Designing a minibinder for UPF0178 protein FB479_103163

How can a binder cover a surface where nonpolar side chains lie among charged and polar ones? Burying hydrocarbon is favorable, but burying a polar group without a partner is costly. This mostly helical site on UPF0178 protein FB479_103163, from Bacillota, poses that problem for a 92-residue minibinder. All structures and binding outcomes here are computed, not measured.

Target sequence: MSKGRVLIDADACPRQALLTAQALCKELDWICLTFASYNHQIGNANHVTVDAGPQAVDMKLANETSSGDVVVTQDIGLAALILGKRAYALTPHGMVFDPERIAFHLEERNEKARYRRGGGRTKGPAARTREDDQRFSESLRFLMERGDQQ

Starting binder: SDEEVIDKIFKVQEEMLKANKKLVDGDEDNEEDIKELMKLAKKMKKIIKEYDISAKEFFKYMREFYRKNKKNREKSNLLIVLFVLVFSKFNN

Folding the sequences together gives this model.
């Protein structure tokens, strides 16, 4: 019996983060369940292919999530739903979601949108770094070991 | 006027609390429970748009809701999660 599951939207996850998650799952005897609308980028026995459509991958992933699962996503809305199901979520850059951080990030994003409408400028997302890879690995392992609750 | 807005928001928030409890306590495929929660988030979004409520104002209203419902402290962090659902792309 596996000790837990990591669920990943493979279409939205950087390749290095996906490889890290798969390696950690193998090491810790966890299932790494991947979701995508098309399967060509994934050679994974535990894969779910989802028909194209708005939110189809997000909906399928959310429906499959159970308490104690760990979900890798950048989607703040999906992360919020996952937390509501008493599962865990983190970004591919290693930021672990919690309700307070989600609310703060949404407030910041909303203020930036209003600022841009007023003629202001904001900076887009930074490229993935080596520190991002390390933080993701450490954060994911932390959630997997805490979620195991053995 | 402010009282009217707050009453509408609190009523929908109570419904979202009930829907989330069904989702967490459910024993079966919870796709319908997720859809119900998303419908309620969309309803809240319509209220927010109708009254031009900012995210900051909405967060203030949610904190007030929690203060009035102290016996539901365990679920107060989940109400912040439901606030995020209102502002997320996951909800049509």
């Amino acid at each position: 019996m596996s000790k837990g599951r990591v669920l990943i939207d493979a279409d939205a996850c950087p390749r290095q983060a996906l490889l890290t998650a798969q390696a950690l799952c193998k090491e810790l005897d966890w299932i790494c369940l991947t979701f995508a609308s098309y399967n060509h980028q994934i050679g994974n026995a535990n894969h779910v292919t989802v028909d194209a459509g708005p939110q189809a991958v997000d909906m399928k992933l959310a429906n499959e999530t159970s308490s104690g699962d760990v979900v890798v996503t950048q989607d703040i809305g999906l992360a919020a739903l996952i937390l509501g199901k008493r599962a865990y979520a983190l970004t591919p850059h290693g930021m672990v979601f919690d309700p307070e951080r989600i609310a703060f990030h949404l407030e910041e994003r909303n203020e930036k949108a209003r600022y841009r409408r007023g003629g202001g400028r904001t900076k887009g997302p930074a490229a993935r770094t080596r520190e991002d890879d390390q933080r993701f690995s450490e954060s994911l392992r932390f959630l997997m070991e805490r979620g195991d609750q053995q | 006027s402010d009282e009217e807005v707050i009453d509408k928001i609190f009523k929908v928030q109570e419904e979202m609390l009930k829907a989330n409890k069904k989702l967490v306590d459910g024993d079966e495929d919870n796709e319908e429970d997720i859809k119900e929660l998303m419908k309620l988030a969309k309803k809240m979004k319509k209220i927010i748009k109708e009254y031009d409520i900012s995210a900051k104002e909405f967060f203030k209203y949610m904190r007030e809701f929690y203060r009035k419902n102290k016996k539901n402290r365990e679920k107060s962090n989940l109400l912040i999660v439901l606030f995020v659902l209102v502002f997320s792309k996951f909800n049509n």

1. What happens when the starting binder receives K56R, E74A, S88A and F90L? The design ranks lower, with no reliable binding pose. Originally, binder Glu74 in helix 4 forms a salt bridge with target Arg86, while loop residue Phe90 lies against target Asp58, Gly77 and Leu81. Binder Lys56 and Ser88 only graze the target. Losing the charge pair or the ring could hurt, but the replacements cannot be judged separately.

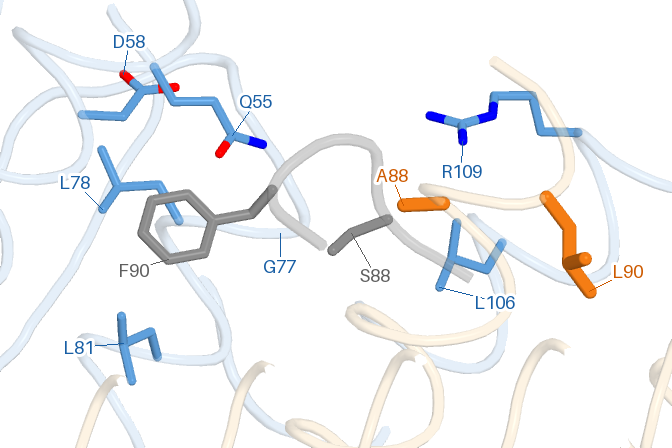
F90L and S88A laid onto the earlier pose near target Asp58, Gly77 and Leu81, with old side chains gray, new ones orange and target residues blue. Here and below, any dashes link polar atoms that lie close in one sampled model; the description keeps to bonds found in a majority of the models.

2. How does the starting binder fare with E31Q, I34F, L37K and F90D? A weaker binder is expected, and no pose is convincing. In binder helix 2, Ile34 had rested on target Met59, Ala62 and Asn63, Glu31 had made a backbone hydrogen bond with Asn63, and Leu37 had brushed target Leu81. Placing charges at binder positions 37 and 90, both near that leucine, is plausibly costly.

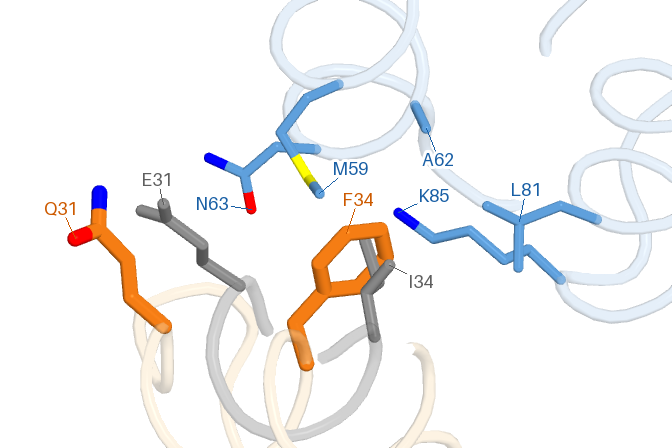
I34F and E31Q laid onto the earlier pose beside target Met59, Ala62 and Asn63.

3. What do I34L, I80L and N91G do to the starting binder? Together they rank higher and give the best design so far. Binder Leu34 keeps isoleucine's partners and adds target Leu81. In helix 4, binder Leu80 stays on target Pro99 and adds Glu100, while position 91 still only skims target Gln55. Leucine branches farther from the backbone than isoleucine, which may improve the fit, though neither leucine is tested alone.

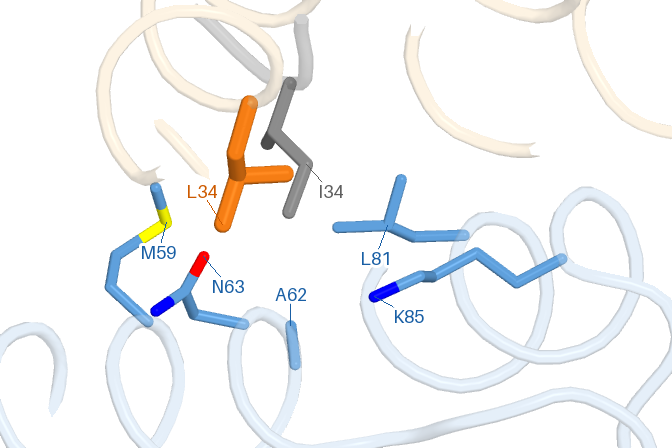
I34L with target Met59, Ala62, Asn63 and Leu81.

4. What comes of adding N77F in binder helix 4? The design ranks lower, so asparagine stays. Binder Asn77 has no lasting contact with the target, whereas phenylalanine rests on target Pro99. Rings often pack well against proline, so the contacts do not explain this result.

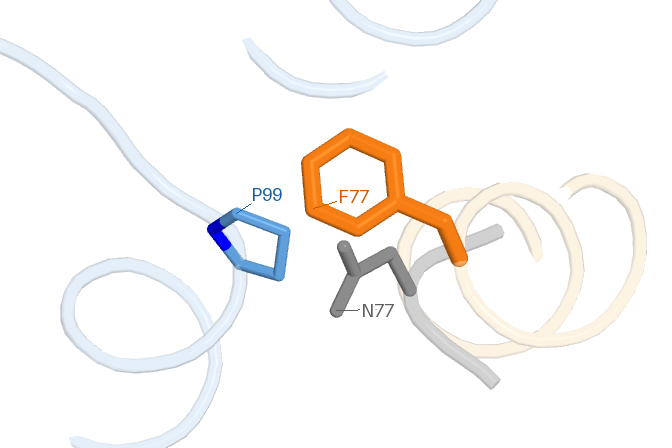
N77F beside target Pro99.

5. How do A55W, V81S, F83E and G91N compare with the best design so far? This is expected to be a much weaker binder, with no dependable pose. In helix 4, binder Val81 had covered target Ala80, Leu83 and Pro99, and binder Phe83 had met target Ala103. Serine and glutamate probably suit those nonpolar partners poorly. Tryptophan may also crowd target Glu107 and Asn110, where binder Ala55 sat.

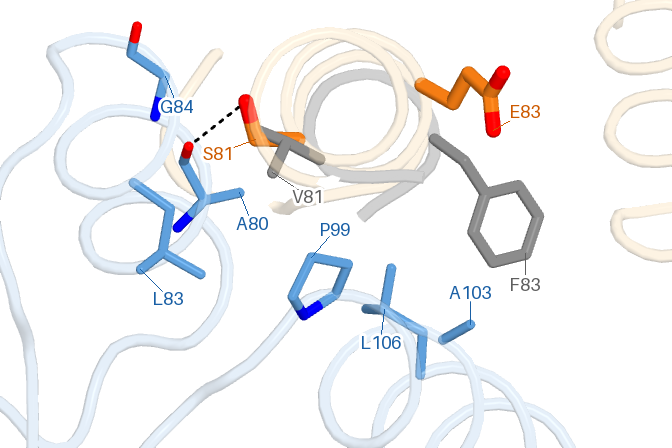
V81S and F83E near target Ala80, Leu83, Pro99 and Ala103.

6. What is the effect of L23W in binder helix 1? A stronger binder is predicted, and the replacement is kept. Leucine packed only against target Lys85. Tryptophan retains that contact, spreads onto target Ala62 and Leu81, and hydrogen-bonds with target Asn63. Its broad ring and NH group appear to suit a patch that is partly nonpolar and partly polar. As the sole change, it earns the credit.

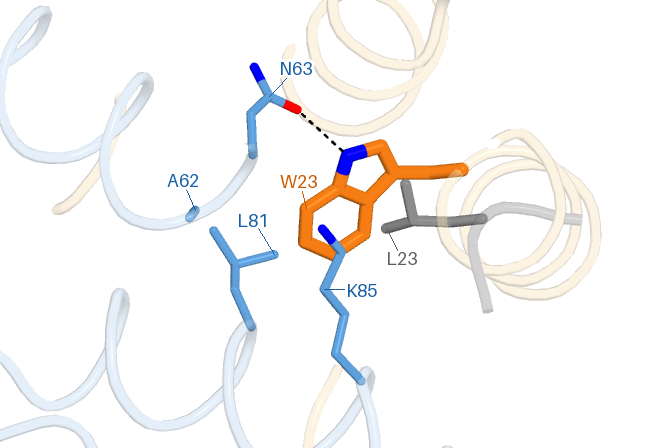
L23W with target Ala62, Asn63, Leu81 and Lys85.

7. Where do E31W, L34V and L85K place the design? It ranks far below the best design so far, and its pose is uncertain. Binder Leu85 in helix 4 had packed against target Gly77 and Leu81, which offer lysine no countercharge. Valine shortens the side chain that joined binder position 34 to target Met59 and Leu81, while tryptophan adds bulk where binder Glu31 grazed target Asn63. Any of these could contribute.

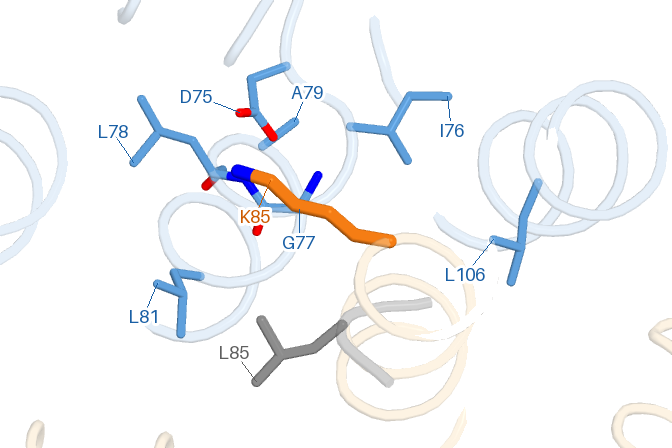
L85K laid onto the earlier pose near target Asp75, Gly77 and Leu81.

8. What follows from N30Q, M38R and F87N? The expected result is a much weaker binder. Binder Gln30 settles against target Asn63, and binder Arg38 still meets target Met59, but now brings a charge to that nonpolar partner. In helix 4, binder Asn87 loses the contact phenylalanine made with target Asn110. The added charge and the missing ring are both plausible causes.

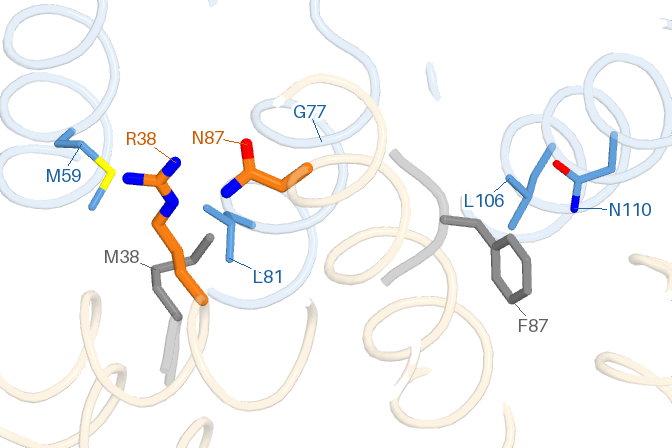
M38R and F87N with target Met59, Leu106 and Asn110.

9. How does M38F in binder helix 2 perform alone? It ranks lower, and methionine is retained. Phenylalanine keeps the contact with target Met59 and adds target Leu81, while binder Asp52, Ser54 and Ala55 lose their links to target Arg114 and Asn110. A rigid ring may seat the binder less well than flexible methionine, though the contacts do not settle the matter.

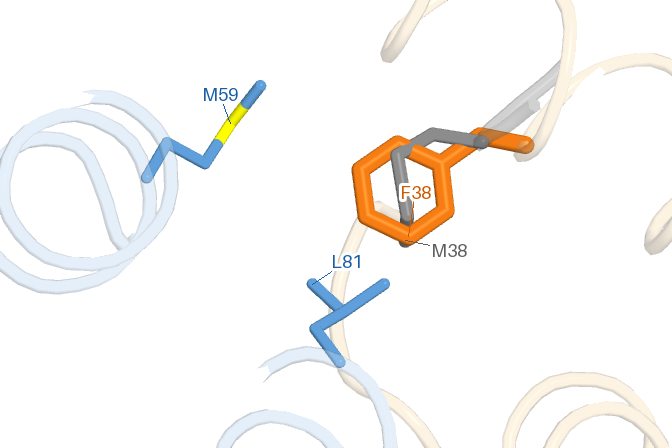
M38F against target Met59 and Leu81.

10. What does S88D do in the loop after binder helix 4? The design is expected to be a far weaker binder. Serine only brushed target Gly77. Aspartate hydrogen-bonds with that residue's backbone and forms a salt bridge with target Arg109, but also sits close to target Asp75. Repulsion between the acids, plus the cost of shedding water, probably outweighs the new bonds.

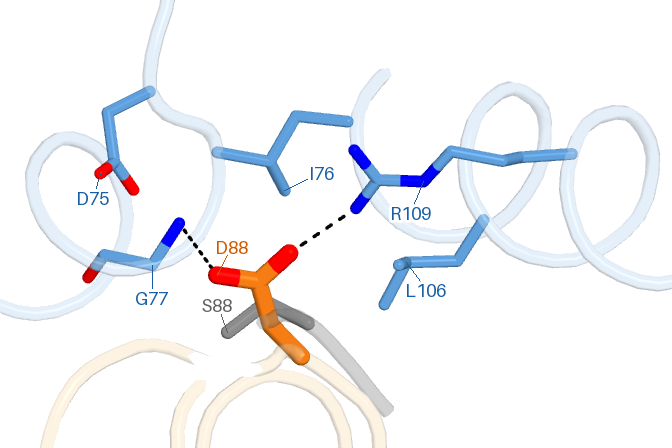
S88D among target Asp75, Gly77 and Arg109.

11. What happens with F90H in the same binder loop? The design ranks far lower. Phenylalanine nestles among target Asp58, Met59, Asp75, Gly77, Leu78 and Leu81, whereas histidine trades that packing for a hydrogen bond to Asp75. Despite the nearby acids, this pocket seems to favor a large nonpolar ring over a smaller polar one.

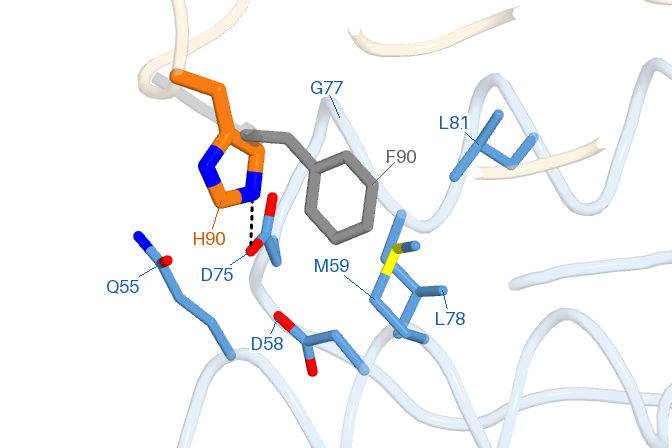
F90H among target Asp58, Met59, Asp75, Leu78 and Leu81.

12. How does N30L, in the loop before binder helix 2, affect the design? A much weaker binder is predicted, with no trustworthy pose. Binder Asn30 only skims target Asn63 and Lys85, so lost contacts explain little. Asparagine often stabilizes turns and helix starts, and its role here may be to shape the binder itself.

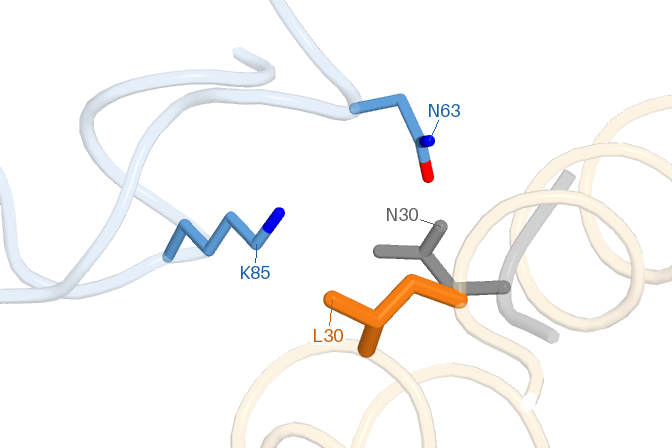
N30L near target Asn63 and Lys85.

13. What about V81L in binder helix 4? It ranks higher and becomes the best design so far. Leucine keeps valine's contacts with target Ala80 and Leu83 and reaches target Pro99, which valine has stopped touching steadily. The longer side chain likely fills this nonpolar patch better. Binder Asp52, Ser54 and Ala55 again lose their links to target Arg114 and Asn110, suggesting that those links are dispensable.

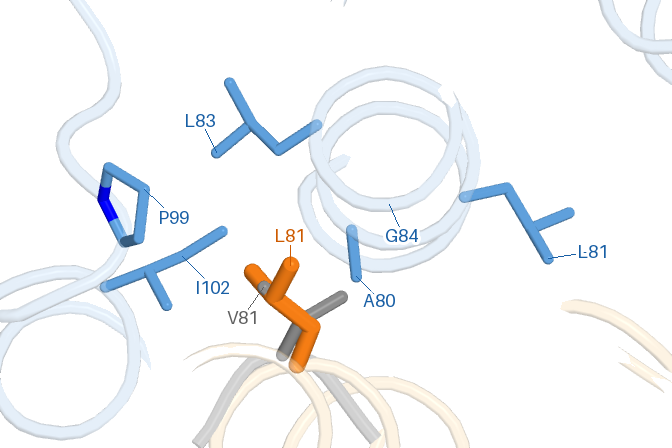
V81L with target Ala80, Leu83 and Pro99.

14. What results from M38P, K56E and L81I? This design is expected to be a much weaker binder. Binder Pro38 loses target Met59 and may distort helix 2. Binder Glu56 gives up lysine's light touch on target Glu107, whose charge it now shares. Binder Ile81 holds target Ala80 and Leu83 but misses Pro99, as valine did. The blame cannot be divided among them.

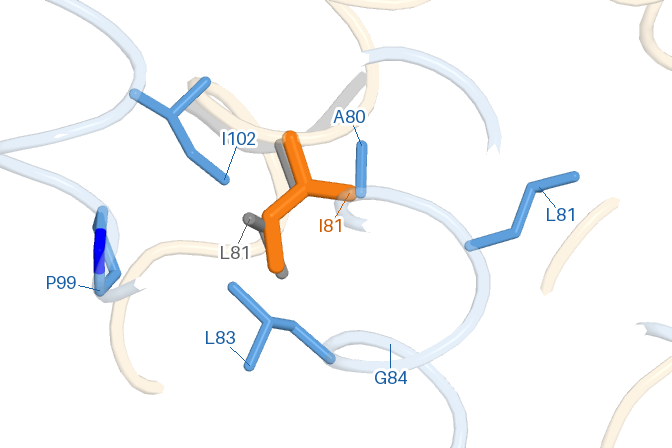
L81I with target Ala80, Leu83 and Pro99.

15. How do N20R, K56Y, R73L and F90I fare? They rank well below the best design so far, by a large margin. Binder Arg20 just grazes target Gly84, and binder Tyr56 and Leu73 make no lasting contact. Binder Ile90 keeps target Met59, Gly77 and Leu78 but loses Gln55, Asp58, Asp75 and Leu81. The salt bridge from binder Glu74 to target Arg86 also disappears. Though not isolated, F90I suggests that nonpolar character without a broad ring is insufficient.

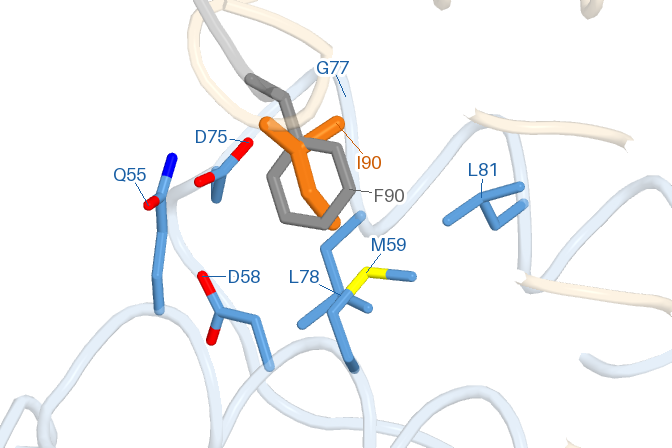
F90I among target Asp58, Met59, Gly77, Leu78 and Leu81.

16. What do N20F, A55P, R67K and V84I bring? The design is expected to be a stronger binder, and all are kept. From positions that had no steady contact, binder Phe20 in helix 1 covers target Leu81 and Gly84, and binder Pro55 in helix 3 meets target Leu106. Binder Lys67, like arginine, makes no lasting contact. In helix 4, binder Ile84 adds target Pro99 and Ala103 to valine's Ile76, Ala80 and Ile102. Wider nonpolar coverage probably helps, but the credit is shared.

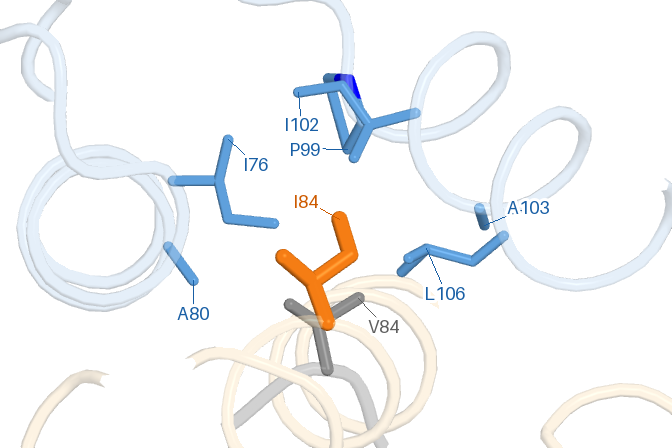
V84I among target Ile76, Ala80, Pro99, Ile102 and Ala103.

That last design is the best overall, ranking far above the start with a confidently predicted interface. It carries N20F, L23W, I34L, A55P, R67K, I80L, V81L, V84I and N91G.

Final binder: SDEEVIDKIFKVQEEMLKAFKKWVDGDEDNEEDLKELMKLAKKMKKIIKEYDISPKEFFKYMREFYKKNKKNREKSNLLLLLFILVFSKFGN

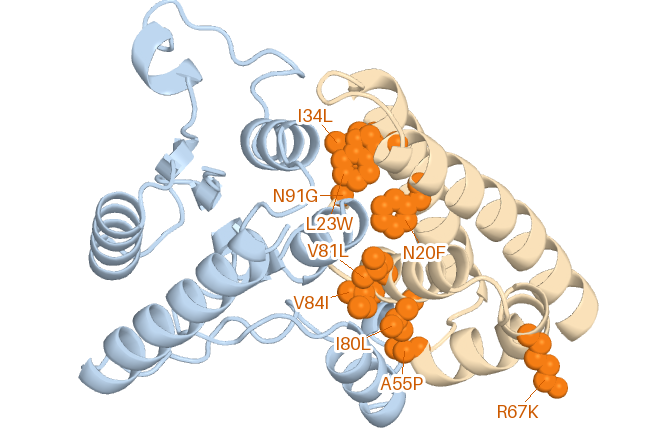
The final complex, with the target pale blue, the binder pale orange and side chains that differ from the start as orange spheres.

The predictions favor close nonpolar packing over the target surface running from Met59 and Leu81 to Pro99 and Leu106. Single replacements support tryptophan at binder position 23, where it also hydrogen-bonds with target Asn63, leucine at 81 to reach target Pro99, phenylalanine at 90 in the pocket by target Leu78, and methionine at 38 against target Met59. Binder Phe20, Leu34, Pro55, Leu80 and Ile84 extend the packing, though their support comes only from combined changes. Binder Phe83 and Leu85 add nonpolar contacts, and binder Glu74 pairs with target Arg86.

The predictions disfavor an acid at binder position 88 beside target Asp75, histidine at 90, leucine in place of Asn30, and phenylalanine at 38 or 77. Combined changes also argue against putting charged or polar side chains on the nonpolar face. An extra contact alone is no guarantee: the favored side chains appear to match both the shape and the chemistry of their surroundings.